Engineer: The target is a tautomerase cis-CaaD-like domain-containing protein from Brevundimonas: MHSITLYLPGEVIEPRVPAGILATYVGALKERATIEFSAHSHAGVSGVIVVMIKPGQESRSWLVTGTPVQTEIRDSIEQAFEAVVAPNVSGGPVVFGLVFSAWGGGEPPPGMPMPIPESWNVLSGPEGRLMDDAFFNEVGMLPG

The starting nanobody, numbered sequentially along its chain, is: EVQLVESGGGLVQAGGSLRLSCVASGIDIGNGYMAWYRQPPGNERDWVATIEAVRTSYADSVKGRFTVSRDNAKNTLYLQMNSLEPEDTATYYCWDLWNNIWGQGTLVTVSS

The predicted pose of the binder on its target:
């Protein structure tokens, strides 16, 4: 695990979850990632694990990689992340990504962009769509 | 071994300016997610400003008056505070999300 990237501005996130609570949760996800990457064998990859927390301690995760990962490994990692108990958040979703490299993958590119999980594309037309609260609320309703 | 140390607090008259510094050791702050918080006397700790790789964000109460920045060569986070008001009186803390580390705080007192 290398860094965190935000899908919502800090001014949106700060009133929704206390800083110490968010950092503790991110720490737990970092530990879980170490376990999960060690449990699998794969060619080197880098990417972002996108995490959304919703009110009610619900979480969703999406593994986004530069090269495809087998569905079984992706699902195992995403389910493991979703099993980490999420904090309570209020006022709306909290969305971020954890930038990683695994299995001898190279370092992620500097300033890695905010990759969009493929499953989110059903919510956008060819013109694209603003990633605001309305967008992320619809993301949370996508099948899982 | 990882430490954040704030400095630059003090007594200032309303309308004045201060620059706070937060020096990191044991980590490279790079483009990390860092923030300034403040705790007014007898109150809870409030968010002030956030800096990350591509943007800065501010609480409504400080927008236009405060600026967060960093100098990676000095491994230091800054908060420039202008047009200070008595309501800005607080202990100011810097925070690093990735390591979940807080500084000890630096007291800012704004007199009317």
């Amino acid at each position: 695990m290398h860094s965190i990237t935000l899908y919502l501005p800090g001014e949106v996130i700060e009133p929704r979850v206390p800083a110490g609570i968010l950092a503790t949760y991110v720490g737990a996800l970092k530990e879980r990632a170490t376990i999960e990457f060690s449990a699998h064998s794969h060619a080197g990859v880098s990417g972002v694990i996108v995490v959304m927390i919703k009110p009610g301690q619900e979480s969703r995760s999406w593994l986004v990689t530069g090269t495809p990962v087998q569905t079984e490994i992706r699902d195992s990692i995403e389910q493991a992340f979703e099993a980490v108990v999420a904090p309570n958040v209020s006022g709306g979703p909290v969305v971020f990504g954890l930038v990683f490299s695994a299995w001898g993958g190279g370092e992620p590119p500097p300033g890695m962009p905010m990759p969009i999980p493929e499953s989110w594309n059903v919510l956008s037309g060819p013109e694209g769509r603003l990633m605001d609260d309305a967008f992320f609320n619809e993301v949370g309703m996508l099948p899982g | 071994e990882v430490q954040l140390v704030e400095s630059g607090g003090g007594l200032v008259q309303a309308g004045g300016s201060l620059r706070l510094s937060c020096v990191a050791s044991g980590i490279d702050i790079g483009n990390g997610y860092m923030a300034w918080y403040r705790q007014p006397p007898g109150n809870e700790r409030d968010w002030v400003a956030t800096i990350e790789a591509v943007r800065t964000s501010y609480a409504d109460s400080v927008k236009g008056r405060f600026t967060v920045s960093r100098d990676n060569a000095k491994n230091t986070l800054y908060l420039q505070m202008n047009s200070l008001e008595p309501e800005d009186t607080a202990t100011y803390y810097c925070w690093d999300l990735w390591n979940n580390i807080w500084g000890q705080g630096t007291l800012v007192t704004v007199s009317s």

Analyst: All structures and binding effects here come from assessing computer-modelled interfaces, not from measurement.

Engineer: What do G32->H in the binder's CDR1 and V54->G in CDR2 do to complex formation? Neither original residue keeps steady contact with the target.

Analyst: Complex formation is predicted to be disfavoured. Neither replacement makes steady contact either, so the contacts don't explain the loss.

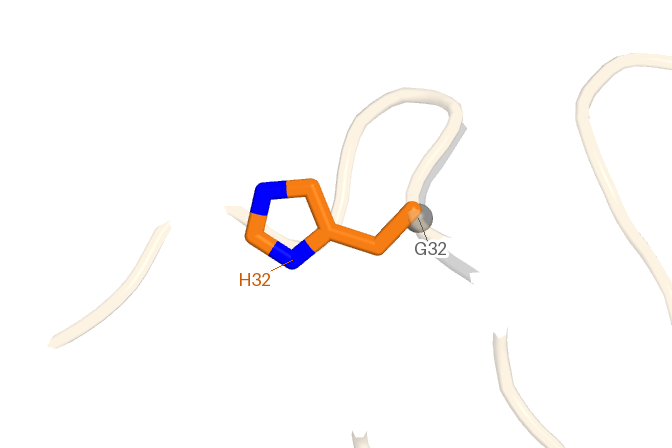
G32->H has no target residue close enough to draw; close-ups show old side chains in gray, new ones in orange and target residues in blue. Throughout, dashed lines are the polar contacts of just the one model drawn; the text follows the consensus of the predictions, so the two can differ.

Engineer: What is the net effect of E52->S with Y58->S? In CDR2, E52 rests against target L6, and Y58 grazes target E11.

Analyst: A large predicted loss, with no reliable placement on the target. Serine may be too short to cover L6, though removing the aromatic ring at 58 could also matter.

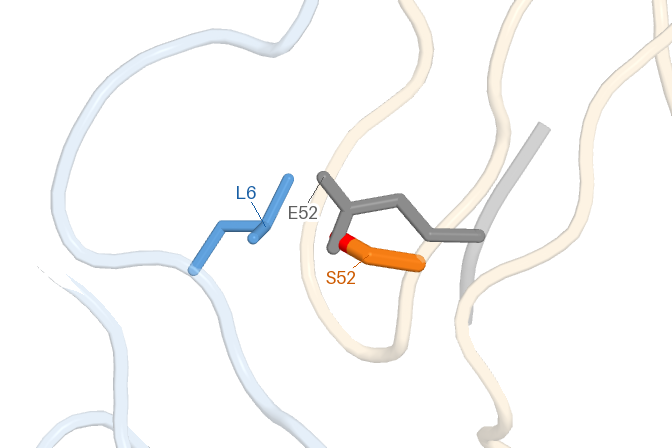
E52->S is shown beside target L6.

Engineer: How do R55->I and N100->Y affect engagement? R55 hydrogen-bonds to the target's L6 backbone and lies against its P9, while N100, in CDR3, meets target A23.

Analyst: Probably much weaker engagement, as the model finds no convincing complex. Isoleucine's side chain cannot hydrogen-bond, and tyrosine may crowd the helix around A23.

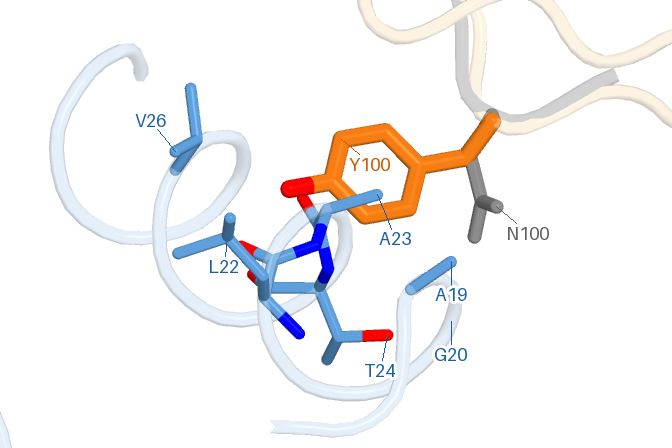
N100->Y is overlaid on the parent pose, near target A19, A23 and T24.

Engineer: Does Y33->W with R55->N help or harm? Y33, in CDR1, covers target I4 and L6, and R55 bonds to the L6 backbone.

Analyst: It is predicted to harm badly, leaving the binding arrangement uncertain. Asparagine may lack arginine's reach, but the bulkier ring at 33 could contribute.

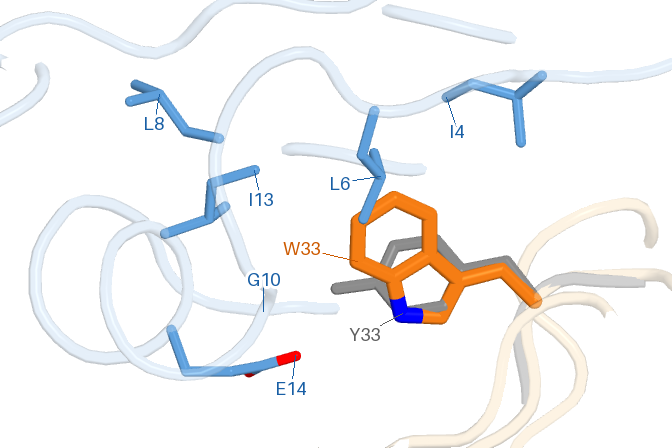
Y33->W is overlaid on the parent pose, near target I4, L6 and E14.

Engineer: What follows for complex formation from E52->Q and N99->D? E52 touches target L6, while N99, in CDR3, has no lasting contact.

Analyst: Complex formation is predicted to be favoured, and this becomes the parent sequence. Q52 hydrogen-bonds to the target's I4 backbone and fits against T5, L6 and M112, although binder Y33 leaves I4. A neutral amide can donate a hydrogen bond to a strand's backbone, which glutamate cannot. That plausibly helps, but D99, still without steady contact, may share the credit.

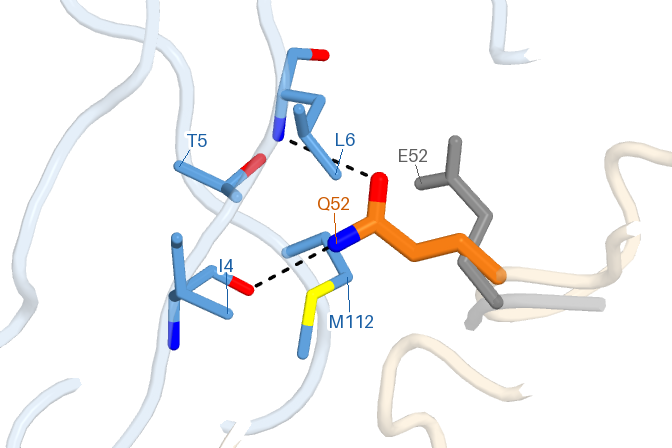
E52->Q is shown with target I4, T5, L6 and M112.

Engineer: What is the net effect of Y33->W with R55->W? Y33 now touches target L6 and hydrogen-bonds to target E14, while R55 retains its L6 backbone bond.

Analyst: A large predicted loss, without a dependable pose. A rigid indole at 55 may be unable to reproduce the bond made by flexible arginine, though both substitutions add ring bulk.

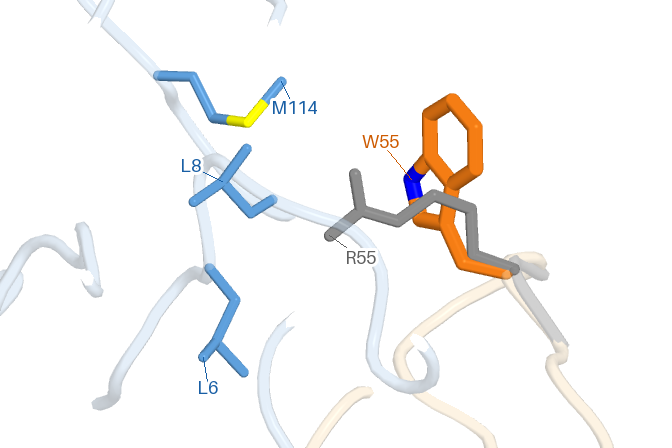
R55->W is overlaid on the parent pose, near target L6, L8 and M114.

Engineer: And engagement when Y33->W accompanies W95->F? Y33 contacts target L6 and E14, and W95, in CDR3, sits on target A19.

Analyst: Probably weaker engagement. W33 keeps the E14 bond and touches target I4, L6, I13 and L22, and F95 stays on A19, but binder Q52 loses target M112. Extra contacts need not mean a better fit. Since W33 can be accommodated here, suspicion for its earlier failures leans toward the accompanying R55 substitutions.

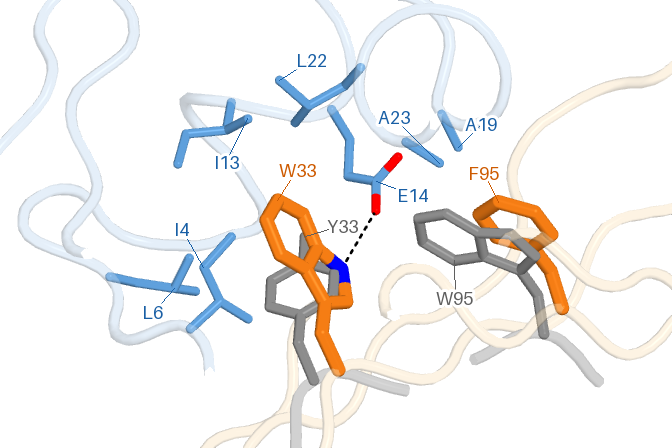
Y33->W and W95->F are shown with target I4, L6, E14 and A19.

Engineer: Does A53->G with V54->G help or harm? In CDR2, A53 only brushes target M112, and V54 has no steady partner.

Analyst: It helps in the prediction, so both glycines join the parent sequence. Their contacts are essentially unchanged. Perhaps the loop bends more comfortably, but V54->G also appeared in a losing variant and cannot be credited alone.

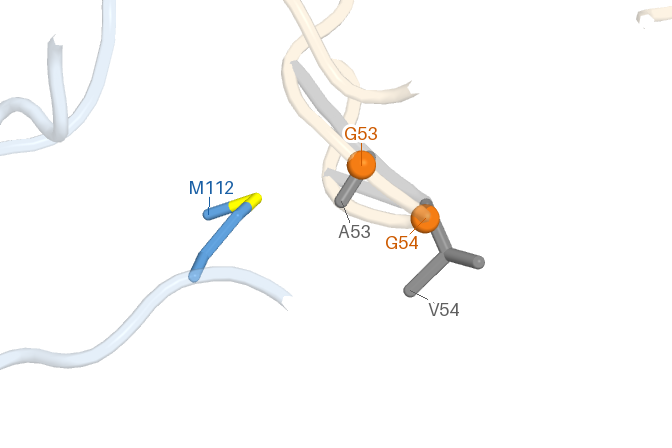
A53->G and V54->G are shown beside target M112.

Engineer: How does complex formation respond to R55->W and L97->I? R55 bonds to the target's L6 backbone, and L97, in CDR3, nestles among target I4, L22 and V26.

Analyst: It is predicted to be strongly disfavoured, with no credible docking. Arginine's bond is again at risk, and isoleucine, branching nearer the backbone, may fit that hydrophobic patch poorly.

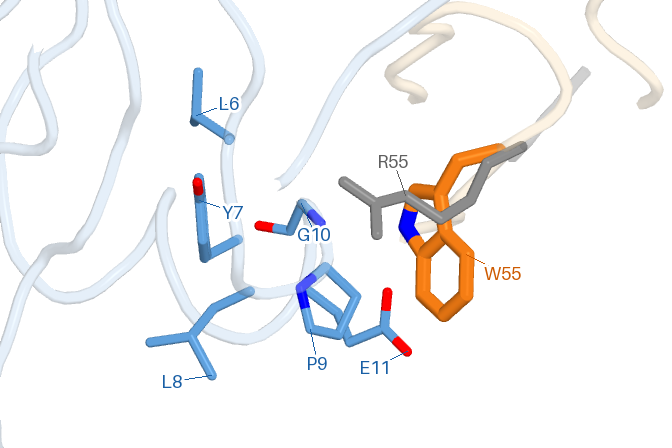
R55->W is overlaid on the parent pose, along target L6 through E11.

Engineer: What is the net effect of S57->G and N100->Q? S57, in CDR2, lies against target G10 and hydrogen-bonds to its backbone and to target E11. N100 touches target A23.

Analyst: A large predicted loss, and the pose is unresolved. Glycine removes a hydroxyl suited to the start of that target helix, while glutamine may be too long beside A23.

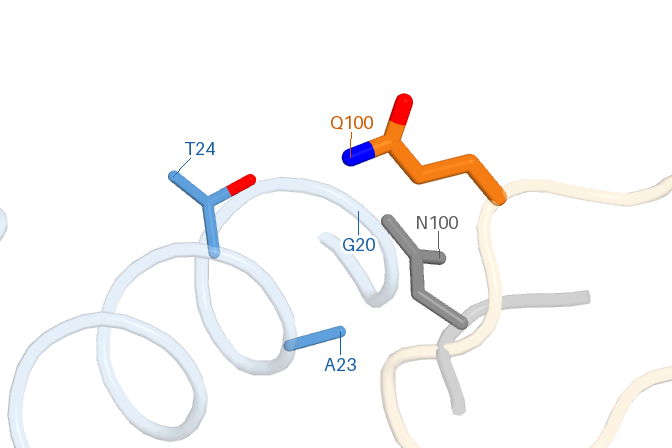
N100->Q is overlaid on the parent pose, near target G20, A23 and T24.

Engineer: What happens to engagement with G53->N and S57->I? G53 skims target M112, and S57 bonds to target G10 and E11.

Analyst: Probably far weaker engagement, with no trustworthy placement. Isoleucine puts nonpolar bulk where serine made hydrogen bonds, and asparagine might alter the loop's turn.

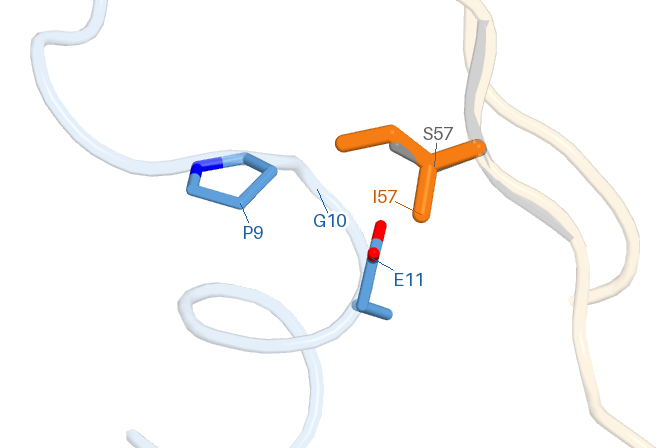
S57->I is overlaid on the parent pose, near target P9, G10 and E11.

Engineer: Does Q52->S with G53->Y help or harm? Q52 contacts target T5, L6 and M112, with its backbone partner now L6. G53 is at the edge of M112.

Analyst: It harms predicted binding greatly. Y53 gains a hydrogen bond to the target's G111 backbone, but S52 keeps only a contact with L6, and binder R55 loses its bond there. Gains elsewhere apparently cannot replace those two bonds to the strand.

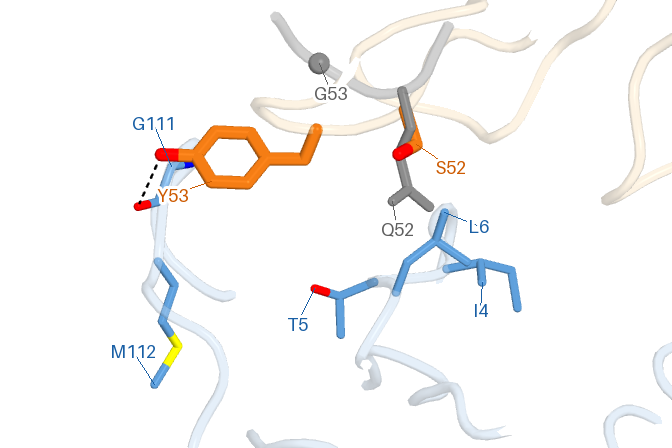
Q52->S and G53->Y are shown with target T5, L6, G111 and M112.

Engineer: What about complex formation with the reversions Q52->E and D99->N? Q52 bonds to target L6 and touches T5 and M112, while D99 has no steady contact.

Analyst: It is predicted to be strongly disfavoured. E52 merely leans on L6, losing the bond and the other contacts, and N99 gains none. This supports a need for the amide, although the two positions again change together.

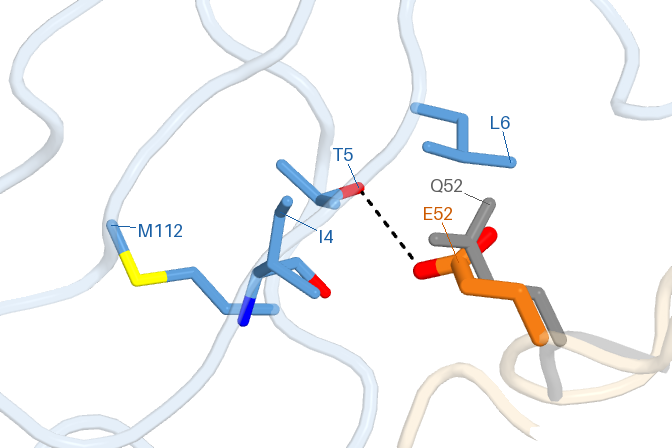
Q52->E is shown with target I4, T5, L6 and M112.

Engineer: What is the net effect of Y33->F and L97->V? Y33 rests on target L6, and L97 on target I4, L22 and V26.

Analyst: A large predicted loss, with no well-defined complex. Valine may underfill the hydrophobic patch, and phenylalanine lacks the hydroxyl that reached target E14 in an earlier parent.

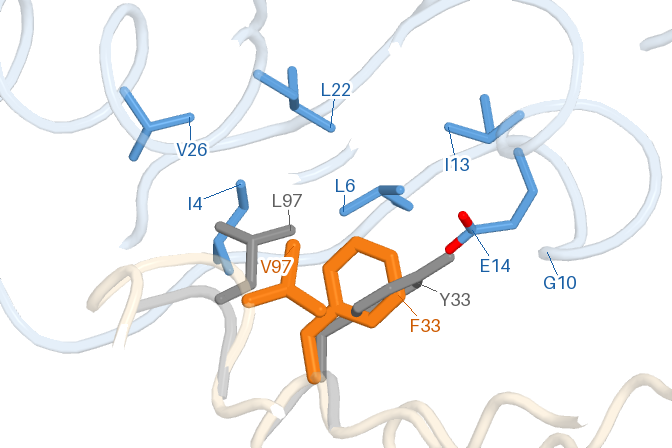
L97->V and Y33->F are overlaid on the parent pose, near target I4, L6, L22 and V26.

Engineer: How do Q52->D and W98->F affect engagement? Q52 bonds to target L6. W98, in CDR3, spans target M1 through I4, V26, K30 and L98, with a backbone hydrogen bond to K30.

Analyst: Probably much weaker engagement. D52 scarcely reaches L6, and F98 loses V26 while keeping the rest. Both smaller side chains likely leave gaps, and new salt bridges, from binder K63 to target E11 and binder D99 to target K30, do not compensate.

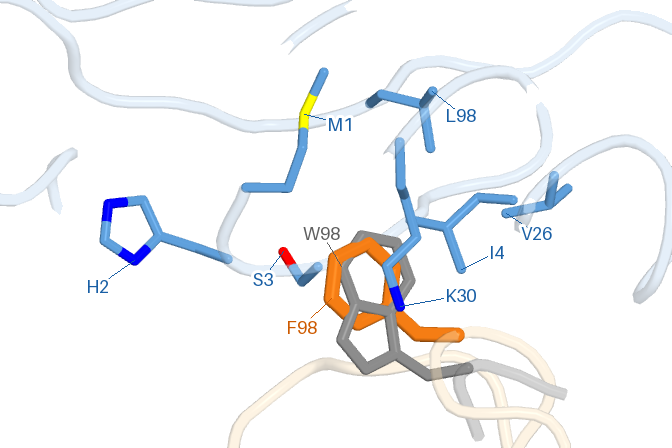
W98->F is shown with target M1 through I4, V26, K30 and L98.

Engineer: Which design ranks best overall, and what does this target want?

Analyst: The best carries E52->Q, A53->G, V54->G and N99->D: EVQLVESGGGLVQAGGSLRLSCVASGIDIGNGYMAWYRQPPGNERDWVATIQGGRTSYADSVKGRFTVSRDNAKNTLYLQMNSLEPEDTATYYCWDLWDNIWGQGTLVTVSS

It is predicted to bind far better than the starting design, with moderate confidence in the interface.

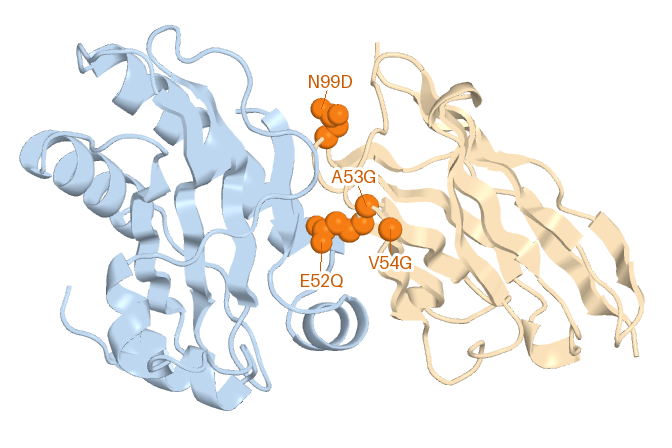
The final complex shows the target in pale blue, the binder in pale orange and the changed side chains as orange spheres.

Analyst: The predictions favor side chains that hydrogen-bond to the target's exposed backbone: a neutral amide at binder 52 and a long arginine at 55 for target L6, and a small hydroxyl at 57 for target G10. They also favor hydrophobic cover, with binder Y33 on target L6, and L97 and the broad W98 ring between the target's first strand and its L22 to K30 helix. Binder W95 and N100 meet target A19 and A23, while framework Y37 and W47, never varied, sit around target E14.

The favored design keeps glycines at 53 and 54 and aspartate at 99, though none makes substantial contact. The predictions argue against acidic or short residues at 52, replacing R55 or S57, shrinking or reshaping 97 and 98, and enlarging 53 or 100. Because every variant pairs substitutions, each single-position preference remains an inference.